# Fitting a minibinder to a RovC-like DNA-binding domain

How can a small helical protein cover an oily patch that is bordered by charged side chains? Burying hydrocarbon is favorable, but polar groups that lose their water need new partners. This is the problem posed by the T6SS transcription factor RovC-like DNA-binding domain-containing protein from Alphaproteobacteria.

Target sequence: MILFRSGPTPRSGEPLTVEEIRAHASFAHEAVPSQLRLGGERYSVDLAAIGDGKPLAALITLDELTPDRLTALGRFWAALTGKTVAPDPRITPQRRRRAQQMLRVVDARATGATYRAIADQIFPQHDQDAATWVGSAIRETTIRMARDGMKLVRGGYLALLRRPRRDR

Starting 71-residue minibinder: MKEEEKARIQAVKIFLKILEIIDEHGIDGSKEFSAAANILLDLYDGDLSIEQVLEKARELEKKLEKKIKKR

Folding the sequences together gives this model.
Amino acid sequence: MILFRSGPTPRSGEPLTVEEIRAHASFAHEAVPSQLRLGGERYSVDLAAIGDGKPLAALITLDELTPDRLTALGRFWAALTGKTVAPDPRITPQRRRRAQQMLRVVDARATGATYRAIADQIFPQHDQDAATWVGSAIRETTIRMARDGMKLVRGGYLALLRRPRRDR
Amino acid sequence: MKEEEKARIQAVKIFLKILEIIDEHGIDGSKEFSAAANILLDLYDGDLSIEQVLEKARELEKKLEKKIKKR
């Protein structure tokens, strides 16, 4: 959700106002934050308690997600002004496939599958008869995937929005 | 497993599927990626209910599927 507040009058140019945002608005519910339709996409915005004709400023929380919120604001601004934003893929196909695999492991655990059964599905080339000791390395990997998958579900999915620090 | 956690899993799965569709079809998905990113931020911040987040994610997935069919 993009938070707006009354802001200072711009030193140059026309201020963005609630009236200009409402010209693009499609309101789904009056009791919830407003939903804007821009370029065929929906944006959740908070415009409460801002008078018509008042200059707007965006409120950005400063924490580890600030870069992601700035990017989201930039995309909103591009949509509002009719400009295109160049694609900036934050996740590689490799990271995507790994995340999908972790979610498969989480699902299988939730249904009561053993780590051995999961490893048999994920690592089909390992020897099924030797699961106790060959599976100790593969078993440890499978357990780690389940743990990392739960971390992904519990908020770690935000890392999917960031460029890897080590990778290009 | 908690119902909230099951719903979060589904939201993340839909997001990953959106990315897969964009990658596999070589389309300009910059708008759809931006919408998906905002959905994940809304999910994390708790500004929307889980049901609202899932509804937005499913609508975006359908939009991408229609875009593919027009190619």

All structures and binding effects here are computed, and none is measured. Each candidate changes the current lead, initially the starting design, and is compared with it. Changed residues always belong to the binder.

## Lys13Tyr/Glu20Gln/Asp23Arg/Glu32Phe

Is this candidate predicted to bind better than the current lead, worse, or the same? Far worse.

In the lead, Lys13 forms a salt bridge with target Asp107, while Glu20 and Asp23 pair with target Arg96. The candidate gives up these charge pairs and has no reliable pose. Removing Glu32 from beside target Glu41 might relieve repulsion, but Arg23 could introduce some near Arg96. The individual effects cannot be separated.

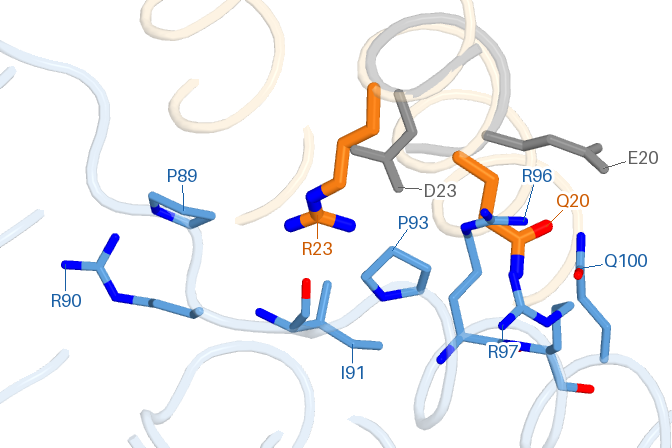
Asp23Arg and Glu20Gln overlaid on the lead's pose near target Pro93, Arg96 and Gln100, with old side chains gray, new ones orange and target residues blue. In every panel, a dashed line is a polar contact in that particular model; the text follows the consensus of the predictions, so the two can differ.

## Leu16Trp

What does this change mean for target engagement? Probably much weaker engagement.

Leu16, in the first helix, nestles against target Arg96, Ala99 and Gln100. With tryptophan, no convincing complex emerges, suggesting that its rigid double ring is too bulky for the space.

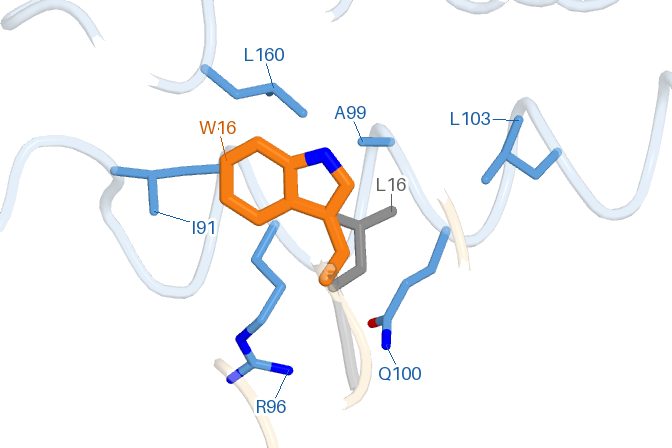
Leu16Trp overlaid on the lead's pose near target Arg96, Ala99 and Gln100.

## Leu16Ser/Ala35Ser/Asp45Met/Lys56Arg

Is the binder improved by these changes? It appears not; predicted binding worsens greatly.

Serine removes most of Leu16's packing surface, and methionine cannot keep Asp45's salt bridge with target Arg69. Ala35 and Lys56 only graze the target. The first two changes are therefore the likelier causes, though the candidate's placement is too uncertain to tell.

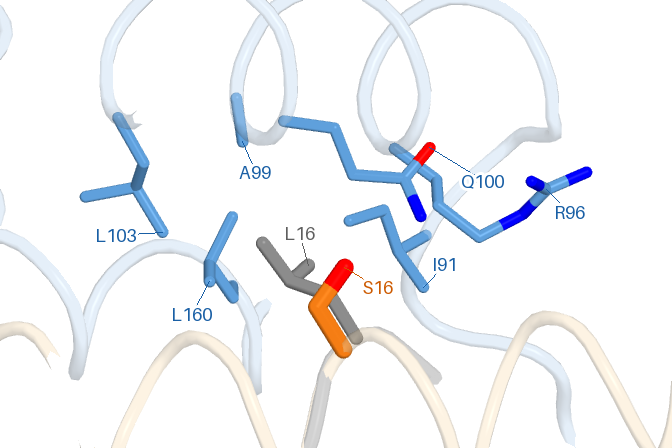
Leu16Ser overlaid on the lead's pose near target Ala99, Gln100 and Leu103.

## Val12Thr

Does predicted binding drop with this change? Yes, sharply.

Val12 rests on target Leu103 and Tyr157. Threonine has nearly the same shape but swaps a methyl for a hydroxyl, and the pose becomes unreliable. Burying that polar group in an oily patch is the likely cost.

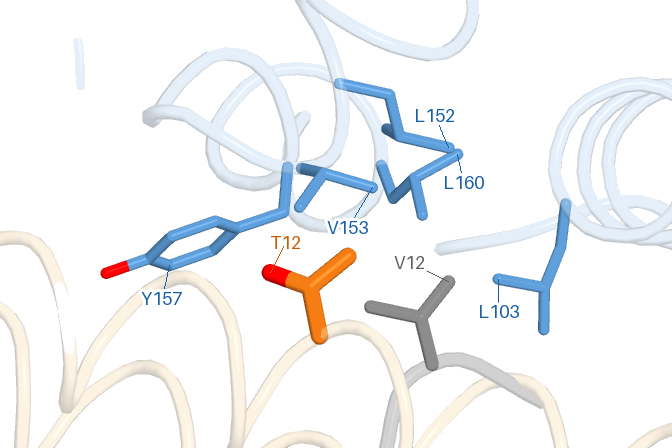
Val12Thr beside target Leu103, Val153 and Tyr157.

## Glu5Gly

Should this candidate bind better, worse, or the same? Worse, according to the prediction.

Glu5 makes a salt bridge with target Arg154. Glycine removes that pairing and tends to loosen helices; either effect could explain why the binder no longer docks convincingly.

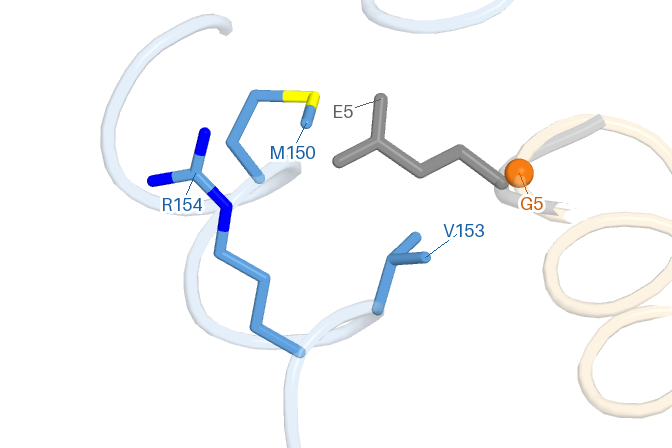
Glu5Gly near target Met150, Val153 and Arg154.

## Glu5Lys/Leu19Trp/Glu20Leu/Leu60His

How is target engagement expected to respond? It probably weakens greatly.

Lys5 puts a positive charge where glutamate pairs with target Arg154, and Leu20 forfeits the salt bridge to target Arg96. Tryptophan may also crowd target Ile91, which Leu19 contacts, whereas Leu60 is peripheral. No dependable pose remains to distinguish these possibilities.

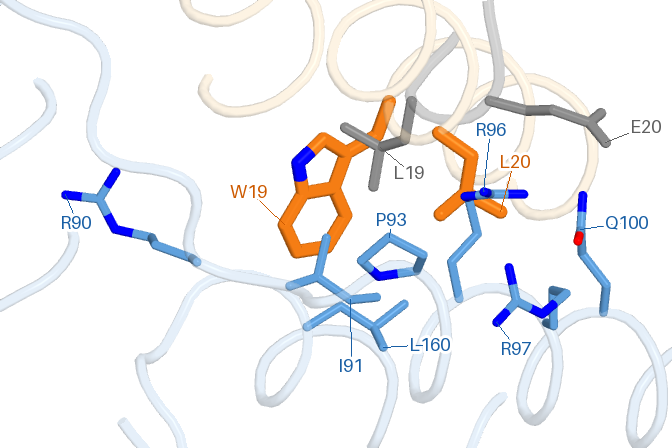
Leu19Trp and Glu20Leu overlaid on the lead's pose near target Ile91 and Arg96.

## Asp47Lys

Does this change improve the binder? Apparently not; modelled binding worsens.

Asp47 lies in a loop against target Met1. Lysine reverses its charge and leaves the docking uncertain. An acid may suit this arginine-rich target better, but the lone packing contact explains little.

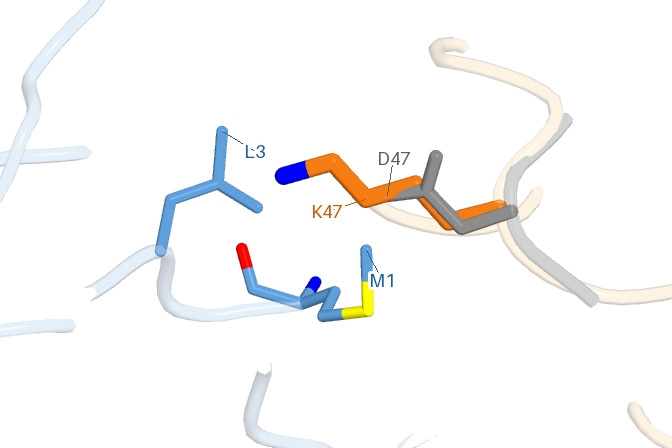
Asp47Lys overlaid on the lead's pose near target Met1 and Leu3.

## Leu16Ile/Glu20Phe/Leu43Val/Glu59Asp

Does this candidate lose predicted binding? Yes, a great deal.

Isoleucine and valine branch close to the backbone, which may spoil the fit of Leu16 near target Ala99 and of Leu43 on target Tyr157. Phe20 cannot form a salt bridge with target Arg96, and the shorter Asp59 may not reach target Arg42. The pose is unreliable, and no change can be singled out.

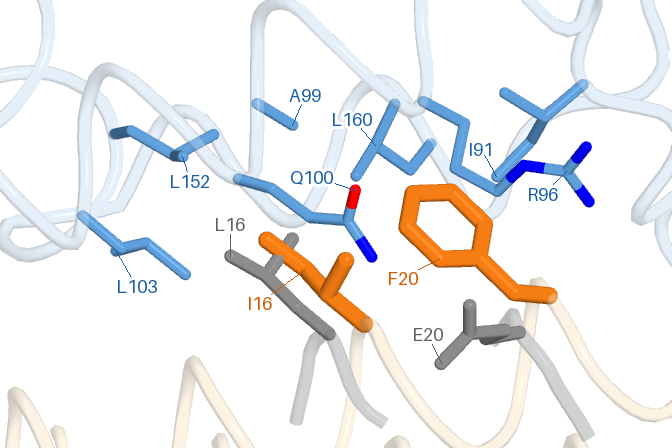
Leu16Ile and Glu20Phe near target Arg96, Ala99 and Gln100.

## Asp23Gln

Is predicted binding better, worse, or the same? Far better.

Asp23 offers a salt bridge to target Arg96. Glutamine still hydrogen-bonds to that arginine, but also packs against target Pro93 and hydrogen-bonds to the backbone of target Ile91. Its extra length and ability to both donate and accept hydrogen bonds probably make this possible.

Binder Glu24 now pairs with Arg96 too, while binder Val12 and Leu16 gain contact with target Leu152 and Leu103, respectively. This candidate becomes the current lead.

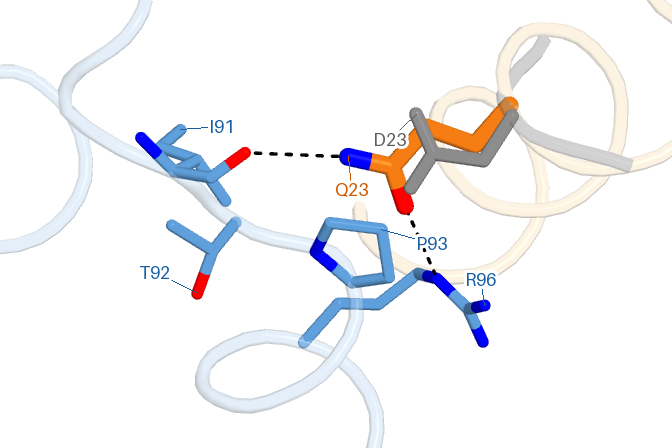
Asp23Gln beside target Ile91, Pro93 and Arg96.

## Lys31Pro/Asn38Asp/Leu40Pro/Leu60Val

What follows for target engagement? Probably a much weaker association.

Leu40 spans target Tyr157 and Leu161, but proline keeps only Leu161. Position 38 loses target Ala72, positions 31 and 60 lose their glancing contacts, and binder Tyr44 stops packing on Tyr157. The prolines may distort the second helix, although neither is tested alone.

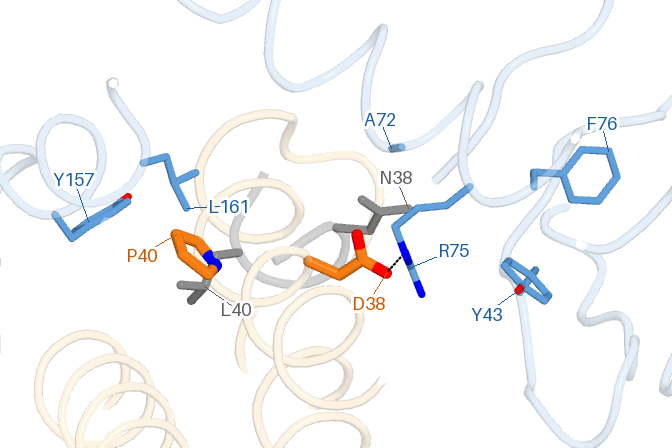
Asn38Asp and Leu40Pro near target Ala72, Tyr157 and Leu161.

## Leu43His

Is this an improvement? It appears not; computed binding declines.

Leu43 packs against target Tyr157, which histidine merely brushes. The binder shifts, and Val12 and Leu16 lose their recently gained contacts. A flat, polar ring seems a poor substitute for leucine's hydrocarbon surface here.

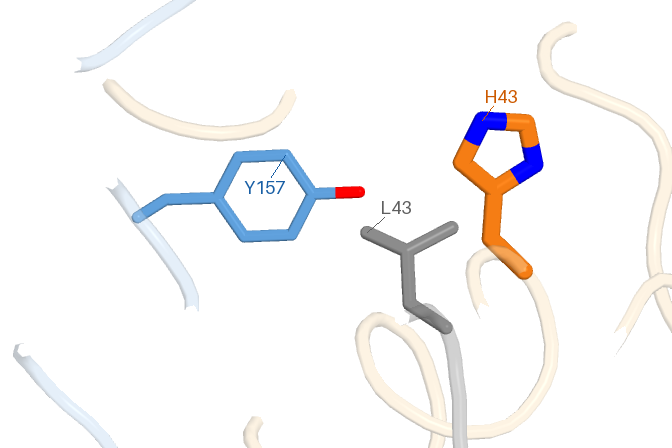
Leu43His beside target Tyr157.

## Lys6Arg

Is binding expected to drop? Yes, it drops.

Neither side chain makes lasting contact with the target, and the charge is preserved. Binder Asn38 loses its packing against target Ala72, but that distant difference offers no clear explanation.

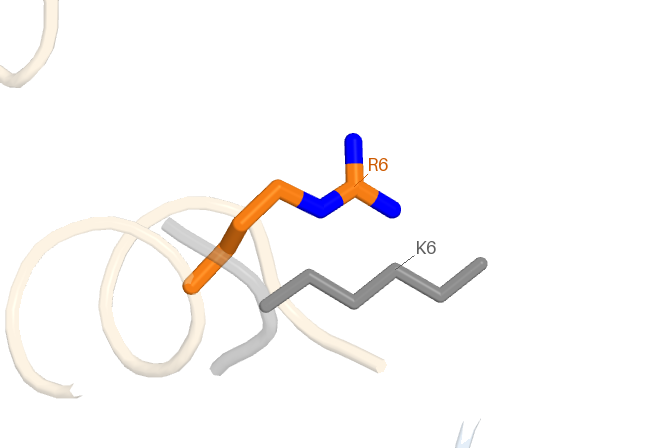
Lys6Arg with the old binder overlaid on the new pose and no target residue close enough to draw.

## Ile9Leu/Glu20Gln/Gly29Asp/Phe33Tyr

Does the prediction make this candidate better, worse, or the same? Better.

Leu9 keeps target Val153 and trades Val106 for Leu103. Gln20 gives up the salt bridge to target Arg96 but retains packing there and a hydrogen bond to target Gln100. Position 29 still has no stable contact. Where Phe33 touches target Asp88, Tyr33 instead lies against target Arg90 and hydrogen-bonds to the backbone of target Leu161, plausibly through its added hydroxyl.

The pose shifts: binder Met1 reaches target Met150, binder Leu16 reaches target Leu160, and the backbone of binder Leu43 hydrogen-bonds to target Tyr157. Binder Glu32 moves away from the like charge of target Glu41, though some packing is lost elsewhere. Credit belongs to the combination, and all four changes enter the current lead.

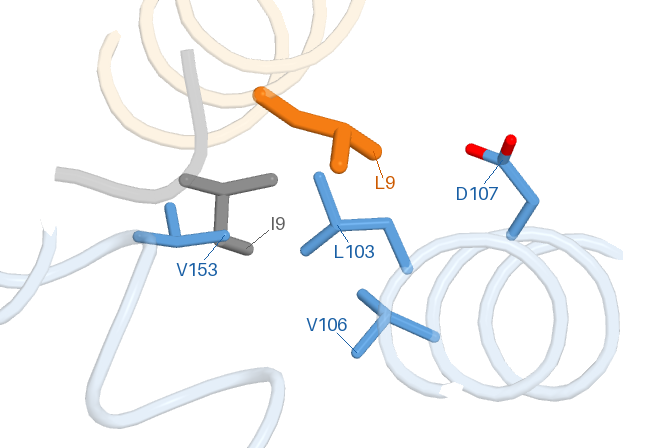
Ile9Leu among target Leu103, Val106, Asp107 and Val153.

## Arg8Leu/Leu19Val/Asp28Tyr/Asp47Ala

How should these changes affect engagement? They probably weaken it.

Arg8's hydrogen bond to target Tyr157 gives way to leucine packing on target Val153. Val19 keeps target Ile91 and Arg96, while positions 28 and 47 remain marginal. Binder Tyr33, Leu43 and Tyr44 also lose hydrogen bonds, suggesting that the new packing does not repay the polar losses.

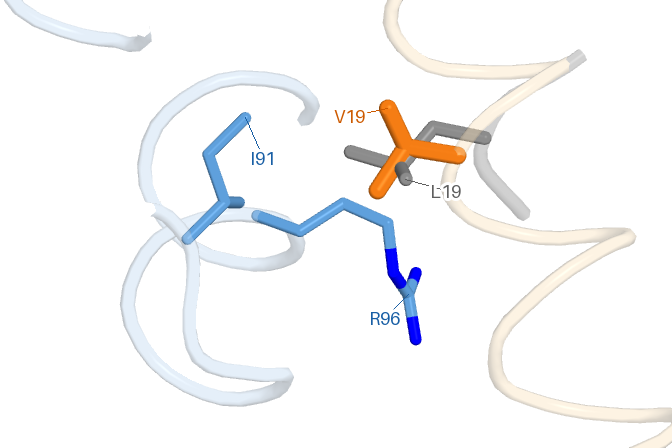
Leu19Val beside target Ile91 and Arg96.

## Ile22Tyr

Does the binder benefit? It appears not; predicted binding is far worse.

Ile22 only skims target Arg90, whereas tyrosine packs on target Pro87. Other contacts appear, including a salt bridge from binder Asp47 to target Arg42. However, binder Tyr33 loses Arg90 and its bond to target Leu161, and binder Leu16 loses target Leu160. The larger ring seems to displace more valuable interactions than it creates.

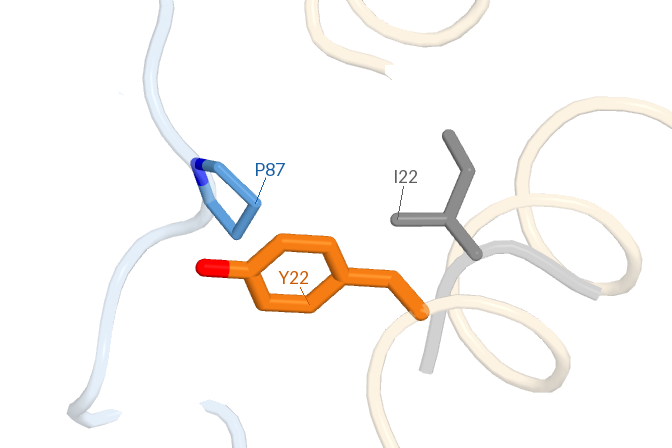
Ile22Tyr near target Pro87, with the old binder overlaid on the new pose.

## Gln20Met

Does modelled binding fall? Yes, it falls.

Methionine preserves packing on target Arg96 but cannot replace glutamine's hydrogen bond to target Gln100. Binder Leu16 also loses target Leu160, and binder Leu43 loses its backbone bond. Position 20 appears to favor a polar tip, consistent with the earlier leucine and phenylalanine candidates.

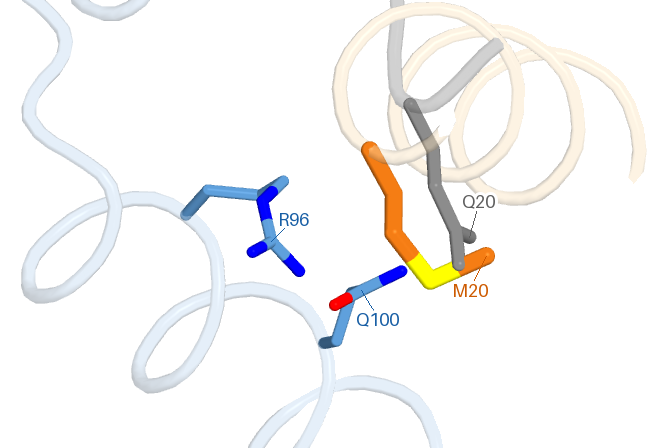
Gln20Met beside target Arg96 and Gln100.

## Leu16Ser/Gln23Asn/Tyr33Met/Leu43Ala

Is this candidate expected to bind better, worse, or the same? Far worse.

Serine and alanine shrink the side chains covering target Ala99, Leu160 and Tyr157. Asparagine may fall short of Gln23's target partners, and methionine lacks Tyr33's hydroxyl. No credible pose remains, and any of these changes could contribute.

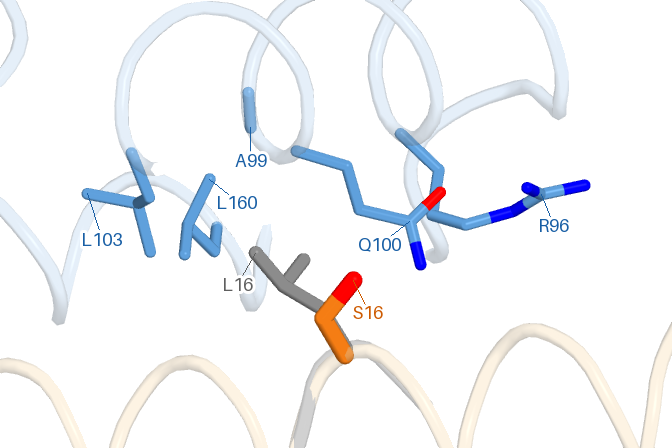
Leu16Ser overlaid on the lead's pose near target Ala99, Gln100 and Leu160.

## Ser30Ile

What is the likely consequence for engagement? Probably a large loss.

Neither residue contacts the target consistently. Binder Tyr44 gains target Gly155, but Tyr33 loses its hold on target Arg90 and Leu161, and Leu16 loses target Leu160. Serine may help start the second helix, though the contacts do not establish a cause.

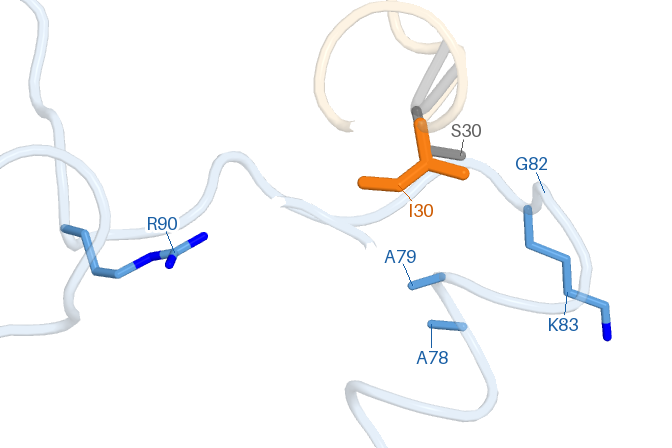
Ser30Ile near target Ala79, Lys83 and Arg90.

## Asp47Met

Is the binder improved by this change? It appears not; computed binding worsens greatly.

Asp47 grazes target Ala28 and His29. Methionine packs on Ala28, while binder Leu43 loses its backbone bond to target Tyr157. These modest differences hardly explain so large an effect, although the lysine and alanine candidates are also consistent with a preference for aspartate.

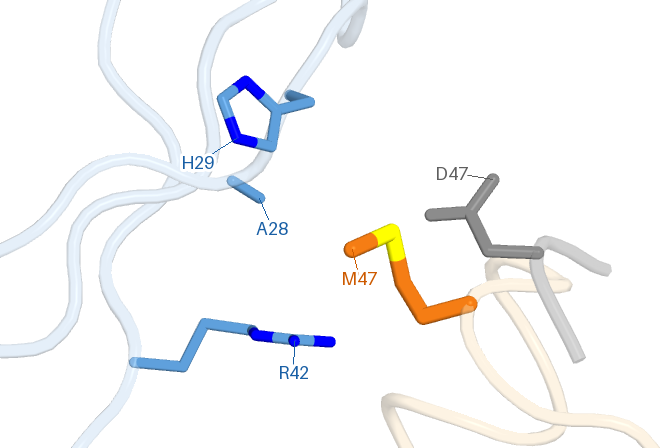
Asp47Met near target Ala28, His29 and Arg42.

## The resulting design

The best design carries Ile9Leu/Glu20Gln/Asp23Gln/Gly29Asp/Phe33Tyr. It is predicted to bind far better than the starting design, with a confidently modelled interface.

Final sequence: MKEEEKARLQAVKIFLKILQIIQEHGIDDSKEYSAAANILLDLYDGDLSIEQVLEKARELEKKLEKKIKKR

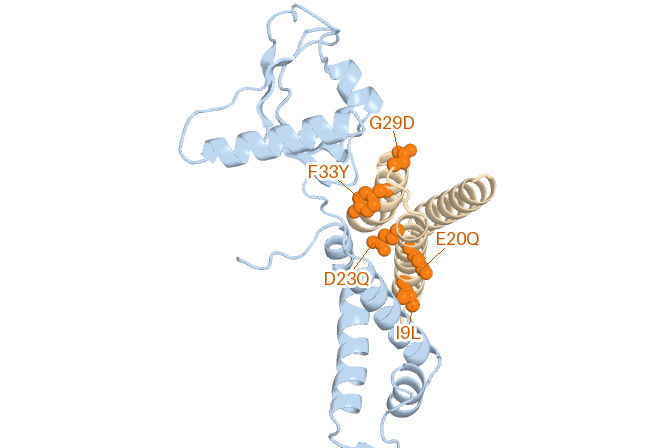
The whole final complex, with the target pale blue, the binder pale orange and side chains that differ from the start shown as orange spheres.

## What this target wants

The predictions favor moderately sized hydrophobic side chains at the center. Binder Leu9, Val12, Phe15 and Leu16 cover the patch formed by target Ala99, Leu103, Val153, Tyr157, Leu160 and Leu161, while binder Leu40, Leu43 and Tyr44 close around Tyr157. Single changes argue against a hydroxyl at 12, a bulky ring at 16 and histidine at 43.

Around this patch, they favor well-placed hydrogen bonds. The clearest gain is binder Gln23, which reaches target Ile91, Pro93 and Arg96. Binder Gln20 bonds to target Gln100, and binder Tyr33 to the backbone of target Leu161, although their benefit is seen only in combination. Salt bridges complete the rim: binder Glu5 with target Arg154, binder Lys13 with target Asp107, and binder Asp42 and Asp45 with target Arg37, with Asp45 also reaching Arg42.

Finally, the predictions favor keeping prolines out of the second helix, and avoiding tyrosine at 22 and hydrophobic replacements at 20, 30 and 47. Even positions with little direct contact can matter, and an added contact is worth little if it unsettles the central packing and its neighboring hydrogen bonds.